# Designing a minibinder for a FAS1 domain-containing protein

The target is a FAS1 domain-containing protein from Auriculariales.

Target sequence: MDEFARKETQPSLSDLLTLQSRVSIFHSYLRELEDLNARISATAGEGLNTTILVPTNRAVMALPRKPHLPADEKEDMPVISEQQAHKESQETLHRWIAAHFIPESPISFDATYPTLLDGVSVSFTKVDSTGAPSDYAVKVNDKADARIIDVKEAFNGVMYIIDGTIPVE

Starting binder: SLSEEALRFRFRLGDEKAERLGLSAPQREAWFRMLDEAFRRVAAAFPGDGERAARRRRRKLRRAFYETEFEFLVYLAQQQ

This is the structural model for those sequences.
Amino acid sequence: MDEFARKETQPSLSDLLTLQSRVSIFHSYLRELEDLNARISATAGEGLNTTILVPTNRAVMALPRKPHLPADEKEDMPVISEQQAHKESQETLHRWIAAHFIPESPISFDATYPTLLDGVSVSFTKVDSTGAPSDYAVKVNDKADARIIDVKEAFNGVMYIIDGTIPVE
Amino acid sequence: SLSEEALRFRFRLGDEKAERLGLSAPQREAWFRMLDEAFRRVAAAFPGDGERAARRRRRKLRRAFYETEFEFLVYLAQQQ
Repeated sequence: MDEFARKETQPSLSDLLTLQSRVSIFHSYLRELEDLNARISATAGEGLNTTILVPTNRAVMALPRKPHLPADEKEDMPVISEQQAHKESQETLHRWIAAHFIPESPISFDATYPTLLDGVSVSFTKVDSTGAPSDYAVKVNDKADARIIDVKEAFNGVMYIIDGTIPVE
Repeated sequence: SLSEEALRFRFRLGDEKAERLGLSAPQREAWFRMLDEAFRRVAAAFPGDGERAARRRRRKLRRAFYETEFEFLVYLAQQQ
């Protein structure tokens, strides 16, 4: 148990992901990506504060295409090595995961933020008035598609659990 | 039962995935059972010995690996 982070009462974002069984599919995919894991780890340098929008297992299961899978291949495509095919699958996953990362924390629900995926930004729409972060949904393609259903604070950022995913492409 | 192509894919990527996920012995057994079943379905659906047939089958094995990984992650999540 490595809950001896610098702040005795606050885990890292990496620790929080381990504790949230309802996001285990997203977390399993994220663990394949060394750079993004390093960013949220307890040993990351100061100034790498992050806001993660983490889809639930249900939201990931609803995806029409699995995050690793490349676009459909045609029979006349060039032959590529197994190493290159693996690299391309990892790049596809990296783009999808990176779209859920905002490279700053805290954030304001009144602003628009770039994600770690070039060309993808997120904003928020108020959908309720209870005074909690669950009053907001992530706005995707000009409409709110993913409601915040929980928030967990870490010493290196904030995790919002959402009931949808950020579309990539 | 598994073709040489499927066994090489299983050995290279399948073992690496099991290790990265830190699977217990029963979880590792389930992972490889699911993967082997998926690879058998590809072999049955895409037979042939020609270069074009082998290239197509190899692409289908790669897709089957990642589809099976997703199904396995769902299986693990349901074990919570």

All structures and binding effects described here are computed predictions, not experimental measurements.

## The binding face of helix 3

Problem: If you try Arg55Gly + Arg63Lys + Phe70Tyr + Leu73Val in the starting binder, what outcome do you anticipate?

Solution: A large predicted decline. In the starting design, binder Phe70 rests against target Tyr29, Val60, Met61 and Lys66, and binder Leu73 against target Ile25, Ser28 and Tyr29. An added hydroxyl and a shorter side chain may fit this largely nonpolar surface poorly, and glycine can loosen a helix. The variant has no reliable placement, so these remain inferences.

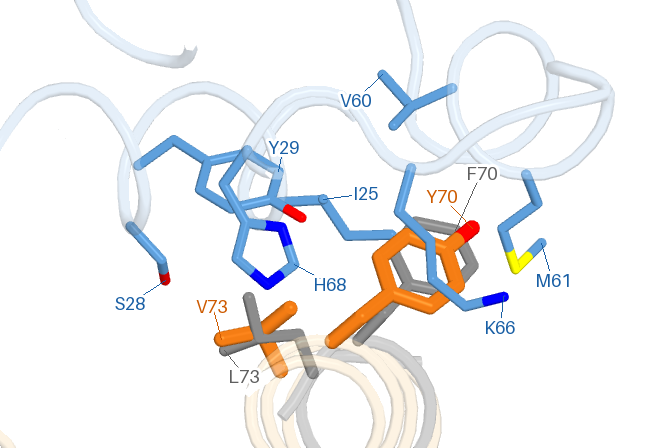
Phe70Tyr + Leu73Val near target Ile25, Tyr29 and Met61, with old side chains gray, new ones orange and target residues blue. In every panel, a dashed line is a polar contact in that particular model; the text goes by what most predictions agree on, which may be fewer bonds.

Problem: Before Arg52Lys + Arg63His + Glu67Asp + Ala77Phe goes on the order sheet, is it expected to hurt binding?

Solution: Yes, predicted binding suffers. Binder Arg63 has a salt bridge to target Asp72 and a hydrogen bond to the backbone of target Pro70, which a shorter, mostly neutral histidine may not keep. The new contacts are uncertain, and any of the substitutions could contribute.

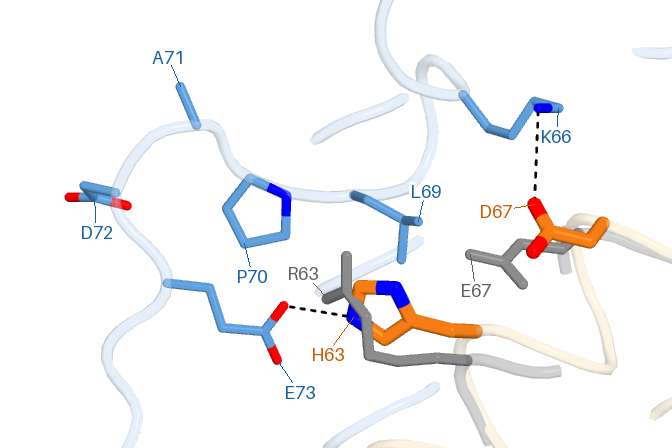
Arg63His + Glu67Asp beside target Leu69, Pro70 and Asp72.

Problem: Is Phe70Arg + Leu73Asn favourable or unfavourable for binding?

Solution: Strongly unfavourable in the prediction. No dependable complex emerges, but the likely difficulty is chemical: charged and polar groups pay to shed water and get little back from target Ile25, Val60 and Met61.

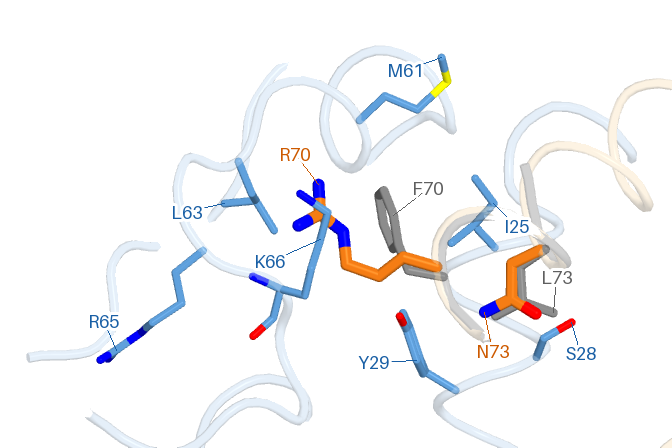
Phe70Arg + Leu73Asn overlaid on the earlier pose, near target Ile25, Tyr29 and Met61.

Problem: True or false: would Tyr66Ser + Glu67Met boost affinity?

Solution: False; predicted affinity goes down. Binder Tyr66 lies against target His68, Leu69 and Ser89 and hydrogen-bonds to target His86, while binder Glu67 touches target Leu69. Serine keeps a hydroxyl but probably lacks the reach to fill the tyrosine's place, although the variant's position is unresolved.

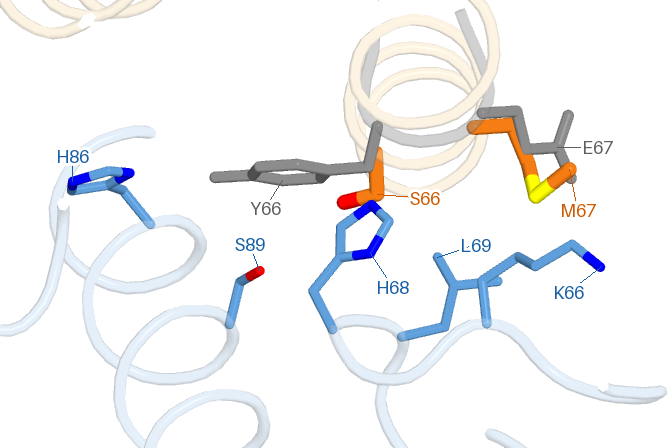
Tyr66Ser + Glu67Met among target His68, Leu69, His86 and Ser89.

Problem: Is Phe9Val + Leu13Phe + Glu69Asp + Phe70Lys likely to strengthen binding?

Solution: No, it is predicted to weaken it greatly, and the starting binder remains the best design so far. Binder Phe9 and Leu13, in helix 1, meet target Glu82 and His86 respectively. Resizing them may matter, as may replacing the binder's Phe70 ring with a charge, but there is no trustworthy structure to consult.

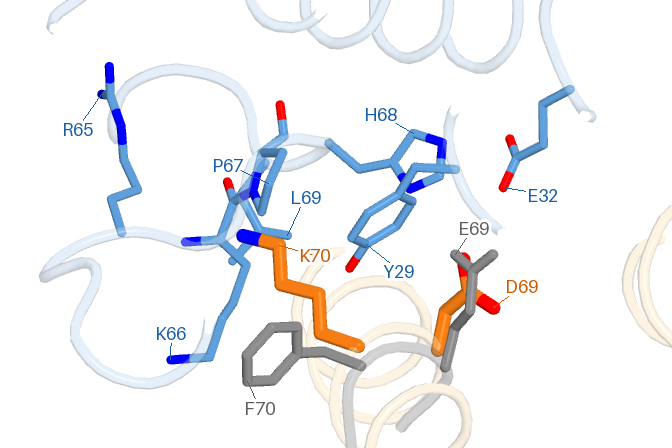
Glu69Asp + Phe70Lys overlaid on the earlier pose, near target Tyr29, Glu32 and Lys66.

## Around target Glu32 and His68

Problem: What would you expect from Glu69Lys + Leu73Ile?

Solution: A predicted improvement, and both substitutions carry forward. Binder Glu69 hydrogen-bonds to target His68 but sits close to another negative charge, target Glu32. Lysine forms a salt bridge with that glutamate while still touching the histidine. Binder Ile73 keeps the leucine's partners, so turning repulsion into attraction is the likelier explanation, though it is not tested alone.

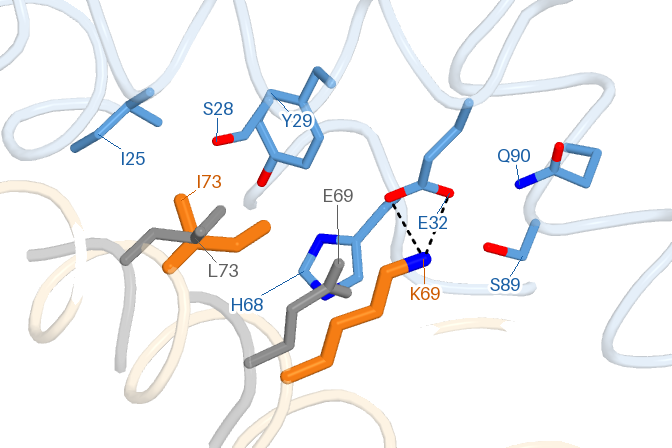
Glu69Lys + Leu73Ile facing target Ile25, Tyr29, Glu32 and His68.

Problem: Before you order Tyr66Leu + Lys69Gln, do you expect it to hurt binding?

Solution: Yes, modelled binding falls below the best design so far. Binder Gln69 offers target Glu32 a hydrogen bond in place of the salt bridge. Binder Leu66 still meets target His68 and Ser89, but lacks the tyrosine's contacts with target Pro70, Ala85 and the His86 backbone. Either loss could matter.

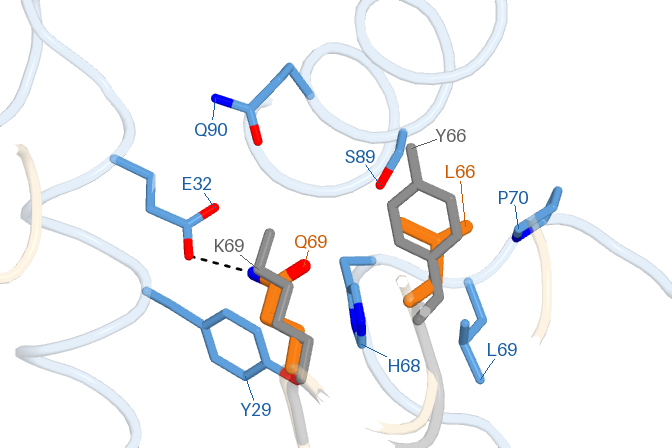
Tyr66Leu + Lys69Gln beside target Glu32, His68, Pro70 and Ser89.

Problem: Would you call Lys17Leu + Glu67Asp favourable or unfavourable?

Solution: Favourable in the prediction, so both are kept. Binder position 17, in helix 1, trades a salt bridge with target Glu32 for simple packing, and binder Asp67 only grazes target Leu69. Elsewhere, binder Arg12 gains a salt bridge to target Glu82 while binder Arg59 loses one to target Glu73. These mixed changes do not clearly explain the gain.

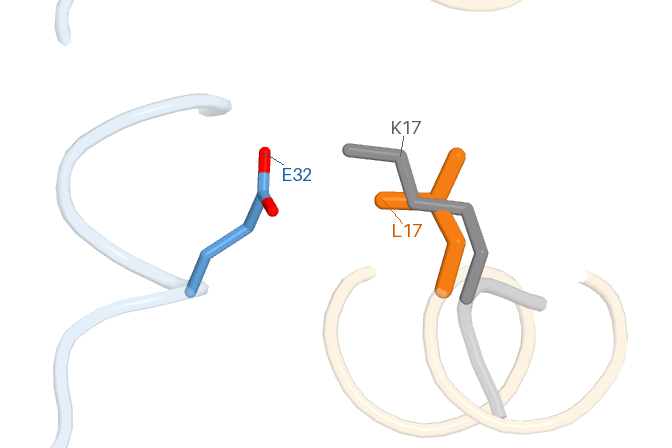
Lys17Leu next to target Glu32.

## Contacts from helices 1 and 3

Problem: True or false: does Arg20Asp + Phe70Gln raise affinity?

Solution: False; computed affinity drops sharply, with no convincing bound arrangement. Binder Arg20 lies against target Glu32, which could repel an aspartate. Glutamine also removes the binder ring that now contacts target Met61, Lys66 and His68.

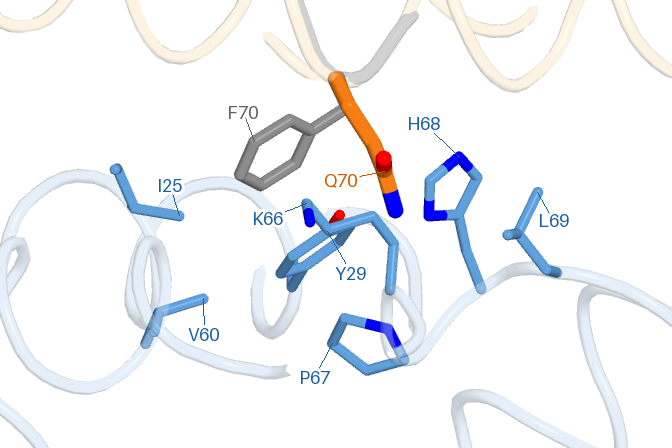
Phe70Gln overlaid on the earlier pose, near target Tyr29, Val60, Lys66 and His68.

Problem: Is Arg8Glu + Phe70Met likely to tighten binding?

Solution: No, predicted binding is much weaker, and the variant cannot be placed with confidence. Binder Arg8 touches target Glu82, so reversing its charge may introduce repulsion. Methionine keeps binder position 70 nonpolar, but a flexible chain may be a poor stand-in for a flat ring.

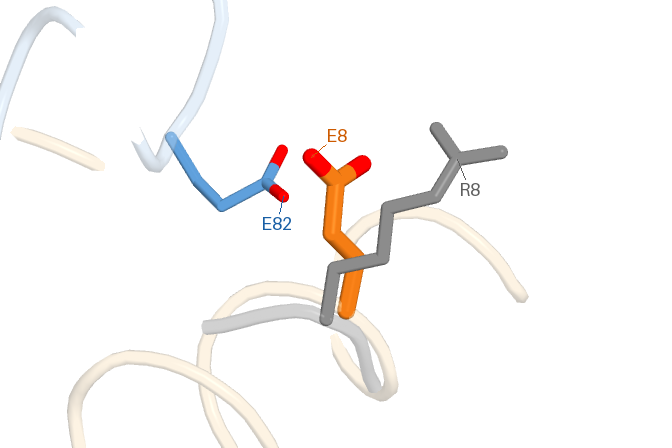
Arg8Glu overlaid on the earlier pose, beside target Glu82.

Problem: What outcome do you anticipate for Leu17Lys + Arg58Val + Lys69Glu + Ile73Leu?

Solution: A large predicted decline. Binder Lys17 regains its salt bridge to target Glu32, but binder Glu69 again sets a negative charge beside that residue. Binder Val58 loses the arginine's contact with target Val79 and merely brushes target Ser81. The result fits a preference for positive charge at binder position 69 without isolating it.

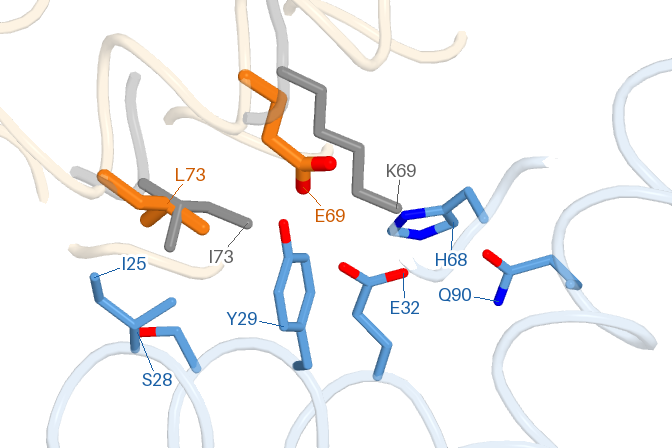
Lys69Glu + Ile73Leu facing target Ile25, Tyr29, Glu32 and His68.

Problem: Before Phe9His + Lys69Ala is ordered, would you say it harms binding?

Solution: Yes, predicted binding suffers badly. Alanine cannot reproduce the salt bridge from binder Lys69 to target Glu32, and histidine alters the ring resting on target Glu82. With no reliable view of the complex, their shares are unknown.

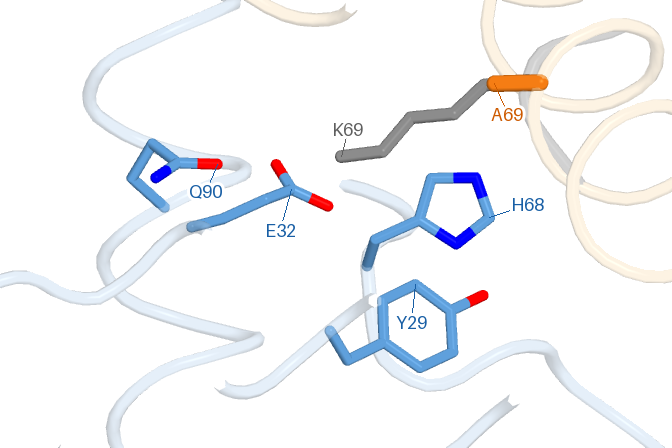
Lys69Ala overlaid on the earlier pose, near target Glu32 and His68.

## The target's Ile25 patch and Glu73 loop

Problem: Is Pro26Ala + Ala44Glu + Leu61Ile + Ile73Phe favourable or unfavourable?

Solution: It is predicted to be favourable, and all four substitutions join the best design so far. Binder positions 26 and 44 in helix 2, and 61 in helix 3, make no lasting target contact before or after. Binder Phe73 keeps target Ile25, Ser28 and Tyr29 as partners, while binder Phe70 recovers contact with target Tyr29 and Val60. The new ring may cover this patch more fully, though the other substitutions could help through the binder's fold.

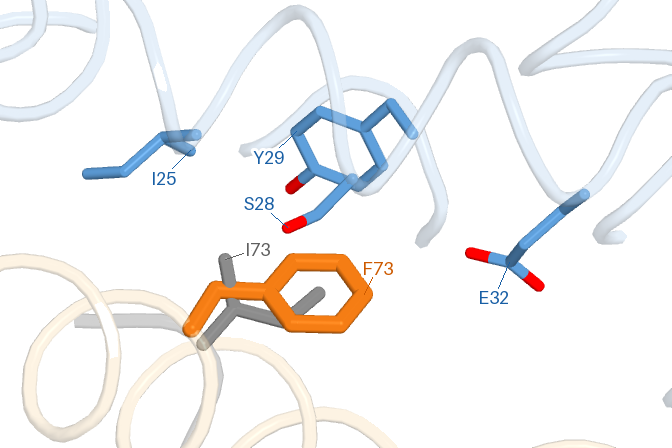
Ile73Phe against target Ile25, Ser28 and Tyr29.

Problem: True or false: would Arg55Phe + Phe73Thr increase affinity?

Solution: False; modelled affinity decreases. Binder Phe55 retains the arginine's contact with target Val79 and adds target Pro78. Binder Thr73, however, scarcely reaches target Ile25 and Ser28 and loses target Tyr29, which probably outweighs any benefit at the loop.

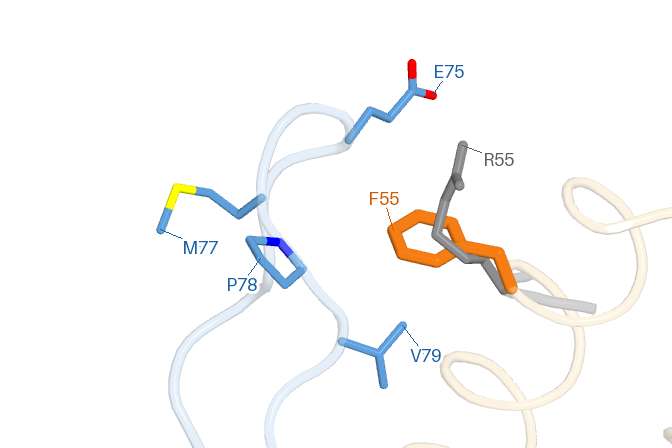
Arg55Phe beside target Pro78 and Val79.

Problem: Is Arg12Met + Arg59Glu likely to strengthen binding?

Solution: No, the prediction is far weaker binding. In the best design so far, binder Arg59 forms a salt bridge with target Glu73 and hydrogen-bonds to the backbone of target Glu75 and Met77. Glutamate, poorly matched to this acidic loop, keeps only a faint contact with that methionine. Binder Met12 touches target Gln83 but gives up the salt bridge to target Glu82. Both lost positive charges plausibly contribute.

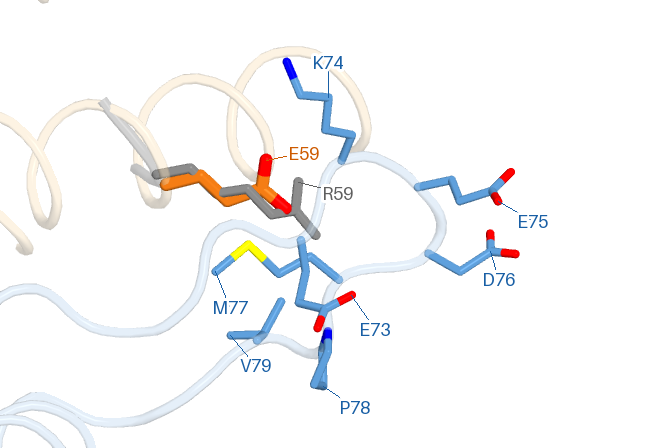
Arg59Glu beside target Glu73, Glu75, Met77 and Val79.

Problem: If you try Arg59Asp + Phe70Trp, what do you expect?

Solution: A predicted decline, so neither is kept. Binder Asp59 has no stable hold on the target loop. Binder Trp70 preserves most of the phenylalanine's contacts, exchanging target Ile25 for Pro67. The missing arginine is therefore the likelier cause, although tryptophan is not shown to be harmless.

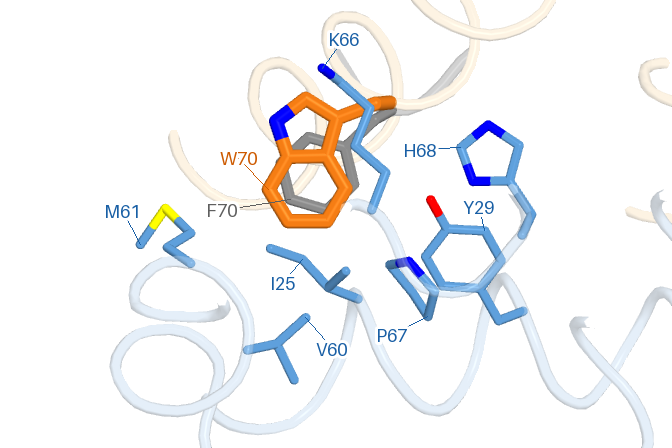
Phe70Trp among target Tyr29, Val60, Met61, Lys66 and Pro67.

## The whole interface

The best design overall carries Lys17Leu + Pro26Ala + Ala44Glu + Leu61Ile + Glu67Asp + Glu69Lys + Leu73Phe. It is predicted to bind far better than the starting binder, with a confidently modelled interface.

Final binder: SLSEEALRFRFRLGDELAERLGLSAAQREAWFRMLDEAFRRVAEAFPGDGERAARRRRRKIRRAFYDTKFEFFVYLAQQQ

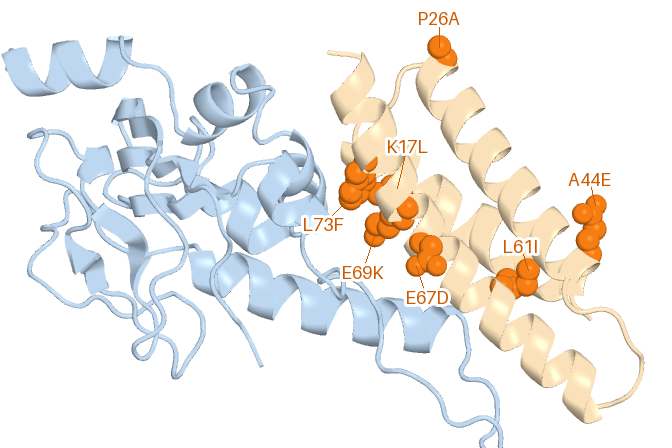
The final complex, with the target pale blue, the binder pale orange and side chains that differ from the start shown as orange spheres.

The predictions favour a binder whose helix 3 lays large nonpolar side chains over target Ile25, Tyr29, Val60 and Met61, with phenylalanine at binder positions 70 and 73. Every design that replaces Phe70 fares worse. Nearby, they favour binder Tyr66, which combines packing around target His68 and Ser89 with hydrogen bonds to the target backbone.

Around this core, they favour positive side chains opposite the target's acids: binder Lys69 with target Glu32, binder Arg59 with the target's Glu73 loop, and binder Arg8 and Arg12 with target Glu82. Binder Arg62 also pairs with target Glu73 but is never varied. Not every salt bridge appears necessary, since leucine serves at binder position 17.

Because the substitutions always come in groups, each preference is an inference. Taken together, the predictions favour avoiding small or polar side chains at binder positions 70 and 73, loss of the ring at 66, a neutral residue at 69, and acidic residues at 8, 20, 59 and 69.